User: The target is a DUF7718 family protein from Halorussus.

Target sequence: MPTFNYRYGVGSYRAKEYQIGVRAEPEVYDRESFAVVLFYTRSNGEYVEVAKIDDSEHEEGTVHFDRYYRADGANRKDFDVDVDSLFEAEDLVKDNWRRYARLYEENHEGQD

Starting nanobody, numbered sequentially along the chain: DVQLVESGGGLVQPGGSLRLSCAYSGSTSGINSVDWYRQAPGKERELVAGIFRRLGSPADSTNYADSVKGRFTISRDSAKNTVYLQMNSLKPEDTAVYYCNAFSTEGREYYVYWGQGTQVTVSS

The predicted pose of the binder on its target:
Amino acid sequence: MPTFNYRYGVGSYRAKEYQIGVRAEPEVYDRESFAVVLFYTRSNGEYVEVAKIDDSEHEEGTVHFDRYYRADGANRKDFDVDVDSLFEAEDLVKDNWRRYARLYEENHEGQD
Amino acid sequence: DVQLVESGGGLVQPGGSLRLSCAYSGSTSGINSVDWYRQAPGKERELVAGIFRRLGSPADSTNYADSVKGRFTISRDSAKNTVYLQMNSLKPEDTAVYYCNAFSTEGREYYVYWGQGTQVTVSS
């Protein structure tokens, strides 16, 4: 499980406790970096990421949305998200967490 | 280390009220978020409410399970290192053991703490 500056529960869906974790790190030569992650932990302790917005640099851009709730989401980074700040990214994930949880379950049923 | 102690549980009639407390002690300067969870017999543990400080925010943020919105209120008294859950209009479905859960960072390390729980029983 990655290190978060803070995390909090957002709710339960189909017997899983979903949480949001937020990370922001200042480092030498690093621009302000952040990640907002929707996740749950399986009963065996396995950490499962359902959705993530972060600003790590890629050729396509810096801010991207990892939509793990899609069937092909583990291998896809989307650069279609338009968020200007950590708080906007956090609000986007918080406002949609149940939909992301439902889609994850529908696309990954039986993998828990 | 941080210790969490829940209190305020008990037996109450439907429509009644209770106020739960989660007191945290020890190395508490890194405590950012405190959540209340509950677990009824034979059911999975579920989030009830949370209070947290967003990075750089001057004020606490709160979050509630849909089943308790409008009935429960979470608050924090930072001077007393205590988080409260005010539970109004209680229903038999609210019967559960209530746990507080805290997340803390200290340096580059982070820690998760759980209390032992307090029983809430809503019954005629």
């Amino acid at each position: 499980m990655p290190t978060f500056n803070y995390r909090y529960g957002v709710g339960s869906y189909r017997a899983k406790e979903y949480q949001i974790g937020v990370r922001a790190e200042p480092e030498v030569y690093d621009r302000e970096s952040f990640a907002v992650v929707l996740f749950y932990t399986r009963s065996n302790g396995e950490y499962v990421e359902v959705a993530k917005i972060d600003d790590s640099e890629h050729e396509e851009g810096t801010v991207h949305f990892d939509r793990y709730y899609r069937a092909d989401g583990a291998n896809r980074k989307d650069f279609d998200v338009d968020v200007d700040s950590l708080f906007e990214a956090e609000d986007l994930v918080k406002d949609n967490w149940r939909r992301y949880a439902r889609l994850y379950e529908e696309n990954h049923e039986g993998q828990d | 280390d941080v210790q969490l102690v829940e209190s305020g549980g008990g037996l109450v009639q439907p429509g009644g009220s209770l106020r739960l407390s989660c007191a945290y002690s020890g190395s508490t300067s890194g405590i950012n978020s405190v959540d209340w969870y509950r677990q009824a017999p034979g059911k999975e543990r579920e989030l009830v409410a949370g209070i947290f400080r967003r990075l750089g925010s001057p004020a606490d943020s709160t979050n509630y399970a849909d089943s308790v919105k409008g009935r429960f209120t979470i608050s924090r008294d930072s001077a007393k290192n205590t988080v409260y859950l005010q539970m109004n209009s209680l229903k038999p479905e609210d019967t559960a053991v209530y746990y507080c859960n805290a997340f803390s960072t200290e340096g580059r390390e982070y820690y998760v703490y759980w209390g032992q729980g307090t029983q809430v029983t809503v019954s005629s």

Every structure and binding outcome here is computed, not measured.

What is the expected affinity change for the N32G/R108N variant?

Reply: A decrease. The binder's N32, in CDR1, rests against target Y6, while R108 in CDR3 only grazes target T3. The variant has no reliable pose. Glycine may cost the Y6 contact and loosen the loop, but either substitution could be responsible.

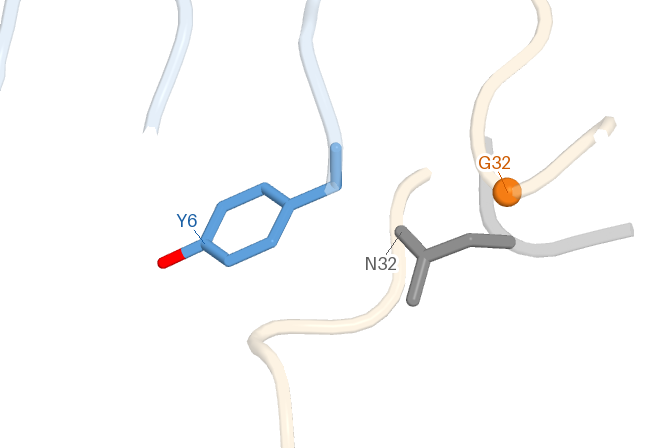
N32G beside target Y6, with the old side chain gray, the new orange and target residues blue. Only one of the repeated predictions is pictured each time, with dashes for its possible hydrogen bonds; the text goes by what most predictions agree on, which may be fewer bonds.

User: Characterise the predicted effect of L55F/T105V on binding.

Reply: Unfavourable: binding suffers. L55 in CDR2 nestles against target Y6, A24 and L86, and T105 in CDR3 skims target F4 and N5. No placement of the variant is convincing; perhaps a phenyl ring fits the leucine's niche poorly. The start remains the working design.

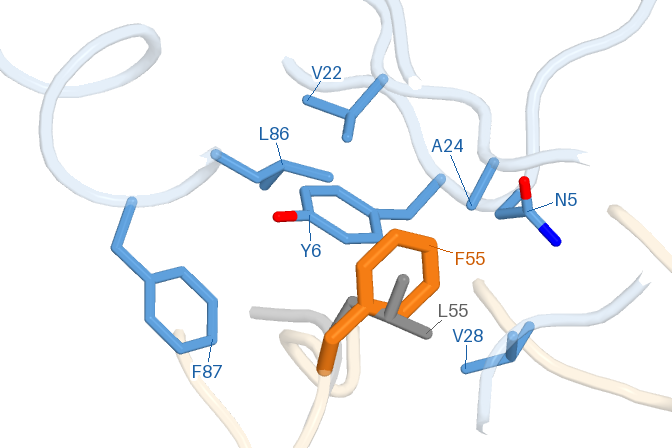
L55F near target Y6, A24 and L86.

User: If we make F52W/Y110W, do we lose predicted affinity?

Reply: No, we gain it. In CDR2, W52 keeps the phenylalanine's contacts with target Y6 and Y8, reaches target K94 and hydrogen-bonds to target E90. Its indole has an NH donor that phenylalanine lacks. In CDR3, W110 retains the contact with target M1 and adds R7. Either larger ring could help, and both enter the working design.

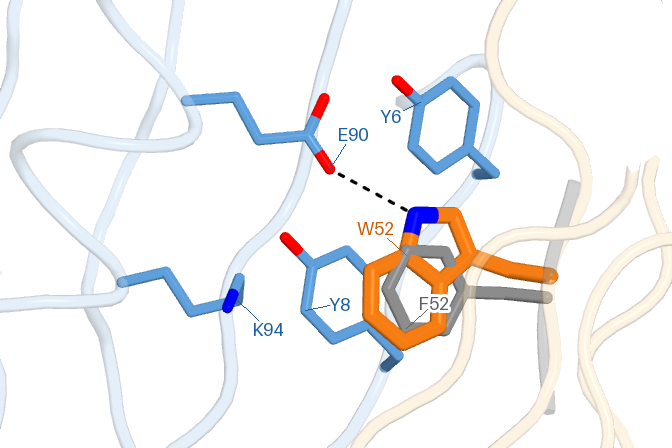
F52W with target Y6, Y8, E90 and K94.

User: Does S33A/F103E strengthen the binder's modelled hold on the target?

Reply: No, it gets much weaker, with no dependable pose. S33 in CDR1 hydrogen-bonds to the backbone of target R7, and F103 in CDR3 lies against target Y6 and R7. Glutamate might seem to suit the arginine, but it probably sacrifices useful ring packing.

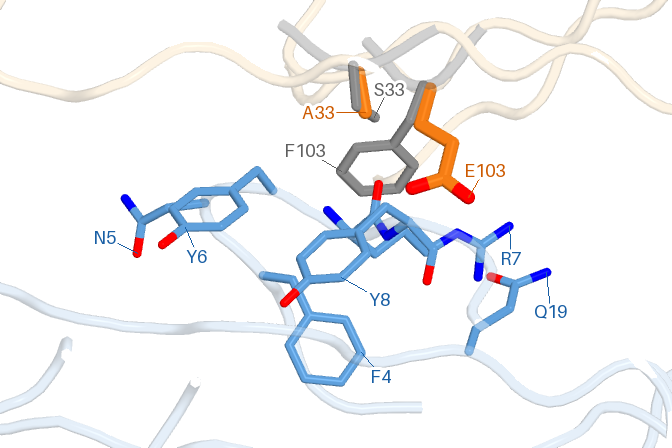
F103E and S33A overlaid on the earlier pose, near target Y6 and R7.

User: I'm deciding whether to order R53Y/T105W. Is it predicted to bind better or worse than the working design?

Reply: Far worse. R53 in CDR2 only brushes target Y6, and T105 now sits against target N5. These modest contacts don't explain the size of the drop, and the variant's pose is too uncertain to help.

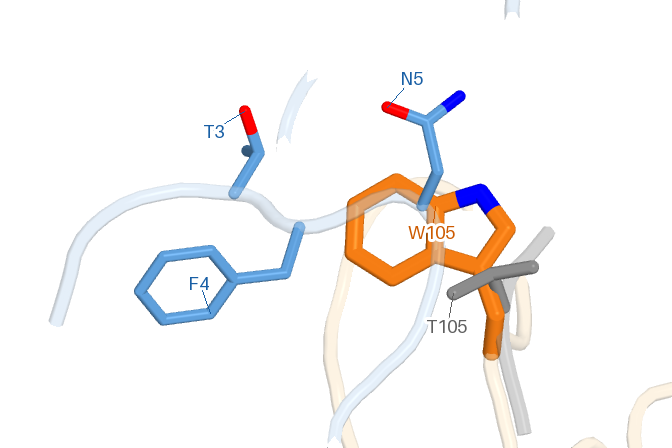
T105W near target T3, F4 and N5.

User: Does F103R/T105V render the binder less effective in the predictions?

Reply: Yes, much less, and no clear pose emerges. Arginine replaces the ring beside target Y6 and R7, where it may be repelled by R7's like charge. Valine also removes the threonine hydroxyl near target N5, so the cause is unresolved.

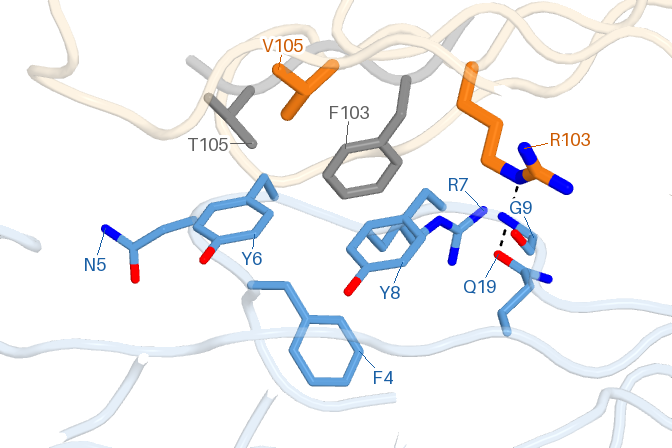
F103R and T105V near target N5, Y6 and R7.

User: How is affinity expected to change with R54Y/F103Y?

Reply: It falls sharply, leaving no credible pose. R54 in CDR2 lies against target Y6, F87 and E90 and forms salt bridges with E90 and D91 on the target's helix. Tyrosine cannot supply that charge, a likelier cause than the hydroxyl added to F103.

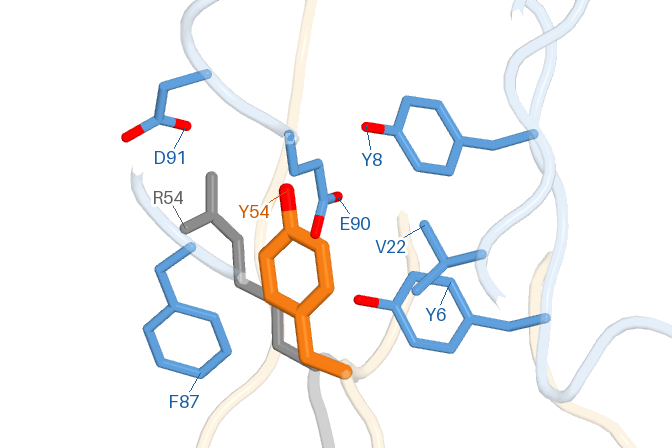
R54Y overlaid on the earlier pose, near target F87, E90 and D91.

User: What is the predicted effect of S33K/S57P/V112Y?

Reply: Strongly unfavourable, with the pose unresolved. S33 bonds to target R7's backbone, whereas S57 in CDR2 and V112 in CDR3 merely graze target F87 and R7 respectively. A long, positive lysine may fit badly near R7, or proline may distort CDR2.

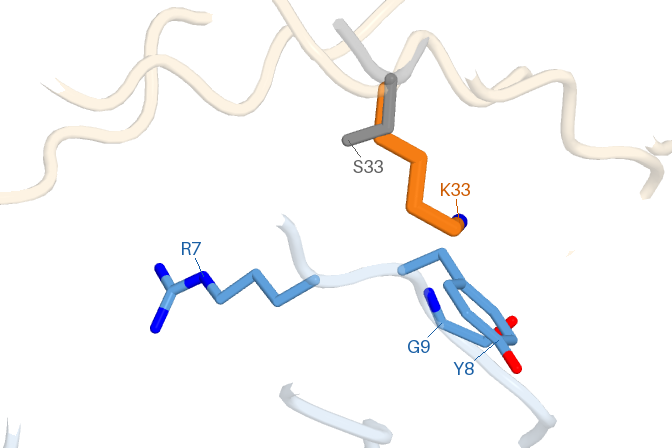
S33K overlaid on the earlier pose, near target R7, Y8 and G9.

User: Would L55I/F103L cost us predicted affinity?

Reply: Yes, a great deal, and the binder has no trustworthy placement. L55 contacts target N5, Y6 and A24, and F103 covers target Y6 and R7. Both positions stay hydrophobic, so shape may matter: isoleucine branches nearer the backbone, and leucine lacks a flat face.

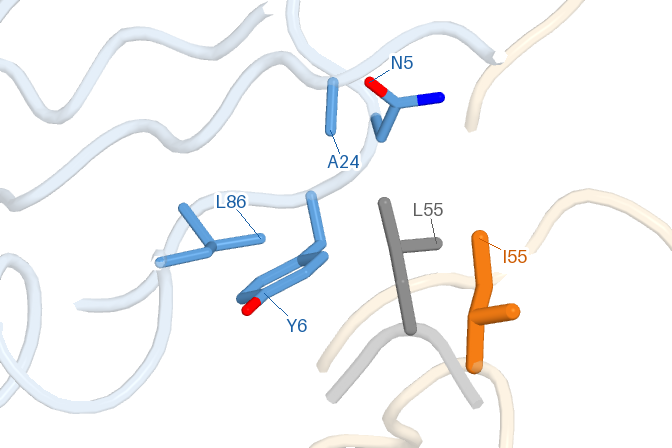
L55I overlaid on the earlier pose, near target N5, Y6 and A24.

User: Is S33L/T105A expected to tighten binding?

Reply: No, binding gets far weaker, without a settled pose. Both hydroxyls go, from S33 at target R7's backbone and T105 beside target N5. A bulky, nonpolar leucine may be ill suited to the polar edge of that strand.

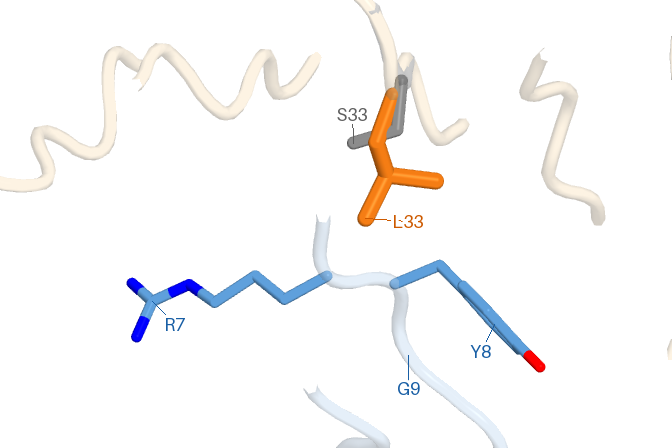
S33L overlaid on the earlier pose, near target R7, Y8 and G9.

User: Is S33N/D35G/F103Y predicted to bind better or worse than the working design?

Reply: Better. N33 trades the backbone bond to target R7 for packing against target Y8. In CDR1, G35 gives up the aspartate's bond to target G9's backbone and makes no lasting contact. Y103 leaves target Y6, keeps R7, and both touches and hydrogen-bonds to target Q19.

The new contacts may outweigh the lost bonds, and all three substitutions are carried forward. Tolerance of Y103 here also points to R54Y as the problem in R54Y/F103Y.

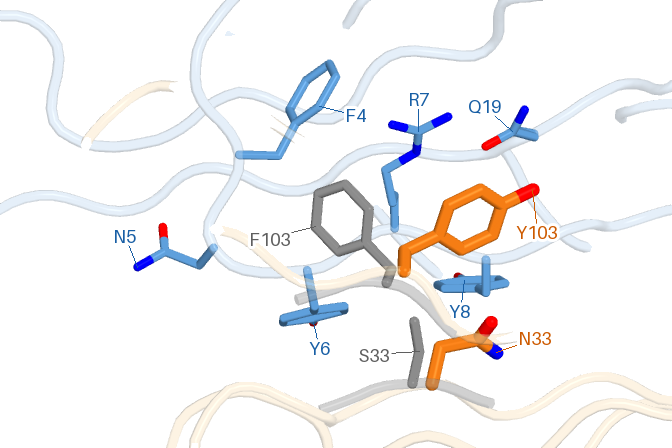
F103Y and S33N with target R7, Y8 and Q19.

User: Does N33S/W52R/L55G make the modelled binder less effective?

Reply: Yes, far less, with no reliable pose. N33 touches target Y8, W52 spans target Y6, Y8, E90 and K94, and L55 meets target Y6. Serine has served at 33 before, so losing the indole and leucine is the likelier cause.

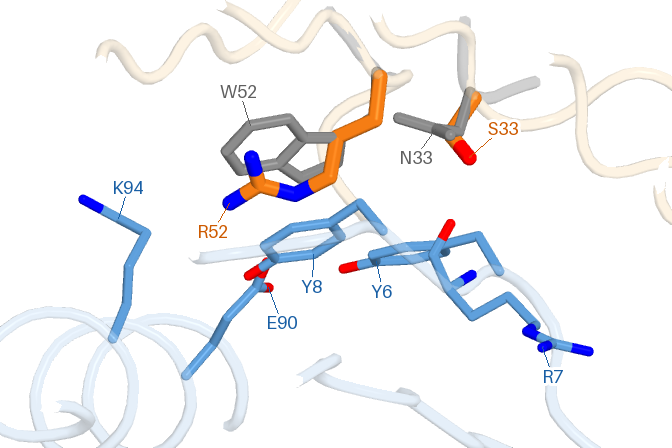
W52R and N33S overlaid on the earlier pose, near target Y6, Y8, E90 and K94.

User: What affinity change is expected from L55V/Y103Q?

Reply: A large decrease, and the pose is uncertain. Valine shortens the side chain reaching target Y6. Glutamine can still hydrogen-bond, but lacks the ring that lies against target R7 and Q19. Lost packing at either site could account for it.

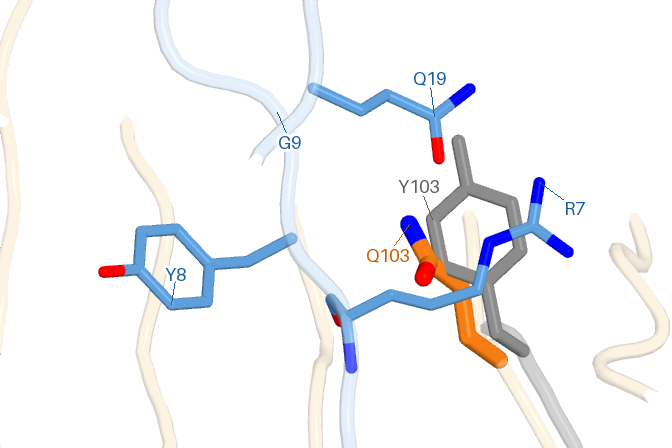
Y103Q overlaid on the earlier pose, near target R7 and Q19.

User: Characterise the computed effect of Y103W/T105P.

Reply: Favourable: binding improves. W103 keeps the packing against target R7 and Q19, though the hydrogen bond to Q19 disappears. Neither T105 nor P105 makes a persistent target contact here. The broader ring may pack better, or proline may stiffen CDR3. Both join the working design.

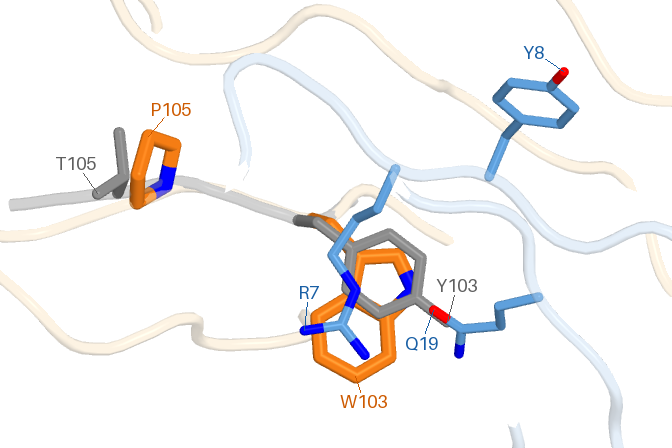
Y103W and T105P near target R7, Y8 and Q19.

User: With W103Y/V112S, do we lose predicted affinity?

Reply: Yes, affinity falls. Y103 keeps target R7 and Q19, regains the Q19 hydrogen bond and adds target Y8. Position 112 has no stable contact before or after. Elsewhere, binder E44 bonds to target A15's backbone and binder W110 touches target M1. These gains don't explain the loss; tryptophan may fit better, or V112 may support the loop.

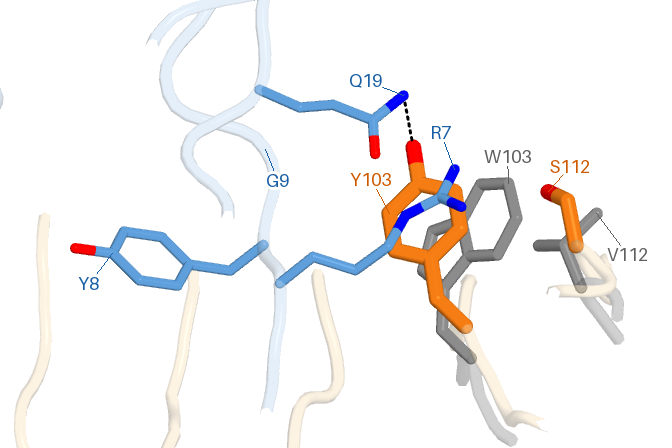
W103Y and V112S near target R7, Y8 and Q19.

User: Does R54H/L55S strengthen the predicted grip?

Reply: No, it weakens greatly, with no convincing pose. Histidine is short and mostly neutral, a poor stand-in for R54 at target E90 and D91. Serine offers little of L55's nonpolar surface to target N5, Y6 and A24.

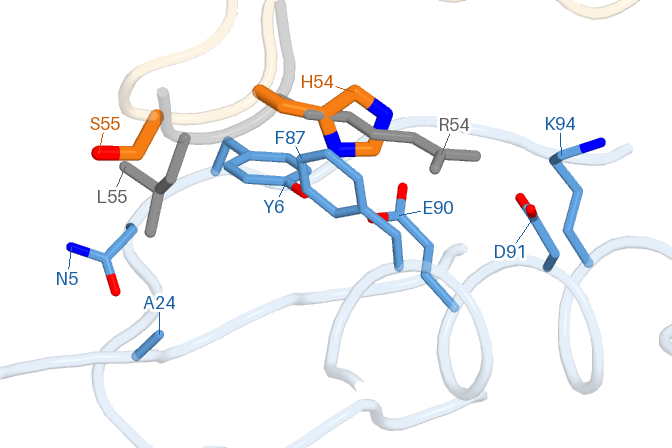
R54H and L55S overlaid on the earlier pose, near target Y6, A24, E90 and D91.

User: I'm considering W52D/R54Y/W110N. Is its expected binding better or worse?

Reply: Far worse, and no pose is dependable. It removes W52's ring from target Y6 and Y8, R54's salt bridges, and W110's packing, now against target F4, Y6 and R7. Aspartate near target E90 may add repulsion.

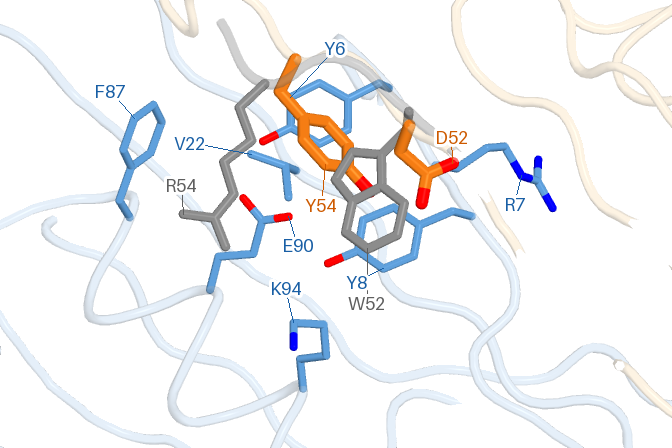
R54Y and W52D overlaid on the earlier pose, near target Y6, Y8 and E90.

User: Does R54K/W110D leave the binder less effective, by prediction?

Reply: Yes, much less, with no clear placement. Lysine keeps the charge facing target E90 and D91 but lacks arginine's flat, multi-donor tip. Aspartate removes the ring against target F4, Y6 and R7, so lysine alone cannot be judged.

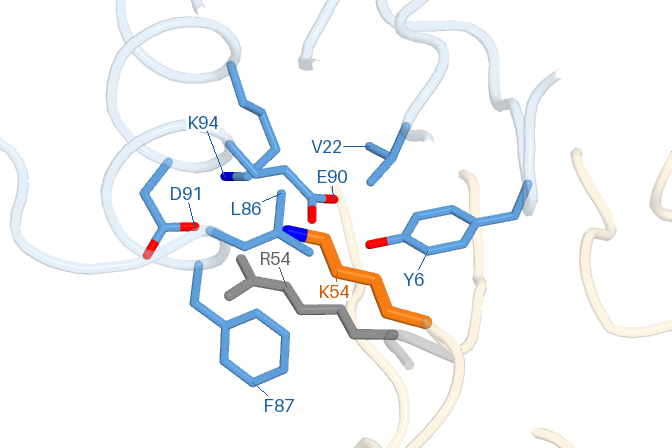
R54K overlaid on the earlier pose, near target F87, E90 and D91.

User: Which design comes out best, and what does this target want?

Reply: The best carries S33N/D35G/F52W/F103W/T105P/Y110W. It is predicted to bind far better than the start, with moderate confidence in the interface.

Final sequence: DVQLVESGGGLVQPGGSLRLSCAYSGSTSGINNVGWYRQAPGKERELVAGIWRRLGSPADSTNYADSVKGRFTISRDSAKNTVYLQMNSLKPEDTAVYYCNAWSPEGREWYVYWGQGTQVTVSS

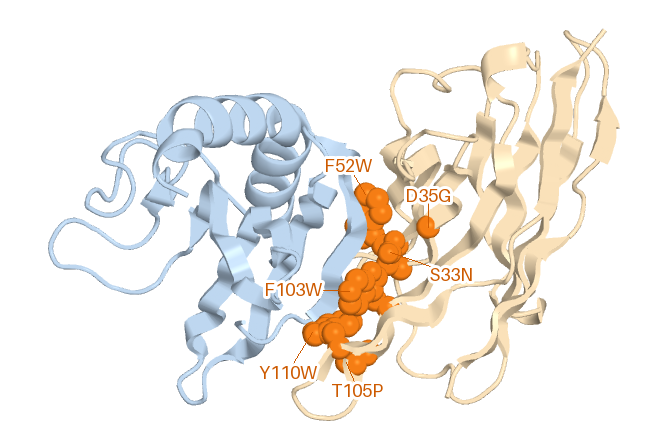
The final complex, target pale blue and binder pale orange, with changed side chains as orange spheres.

The predictions favour broad aromatic side chains over the target's strand around Y6, R7 and Y8. Binder W52 links Y6 and Y8 to helical E90 and K94, W103 covers R7 and Q19, and W110 covers F4, Y6 and R7. They also favour keeping binder R54 at the acidic E90 and D91, and L55 against N5, Y6 and A24.

The binder's small, polar N32 and N33 meet target Y6 and Y8. In its framework, L47 lies along target G9 to G11 and N63 bonds to G9's backbone, though neither is varied.

Since substitutions come in groups, individual preferences are inferences. The predictions argue against non-aromatic residues at binder positions 52, 103 and 110, lysine or leucine at 33, and replacing R54 or L55. Extra hydrogen bonds alone do not ensure better predicted binding.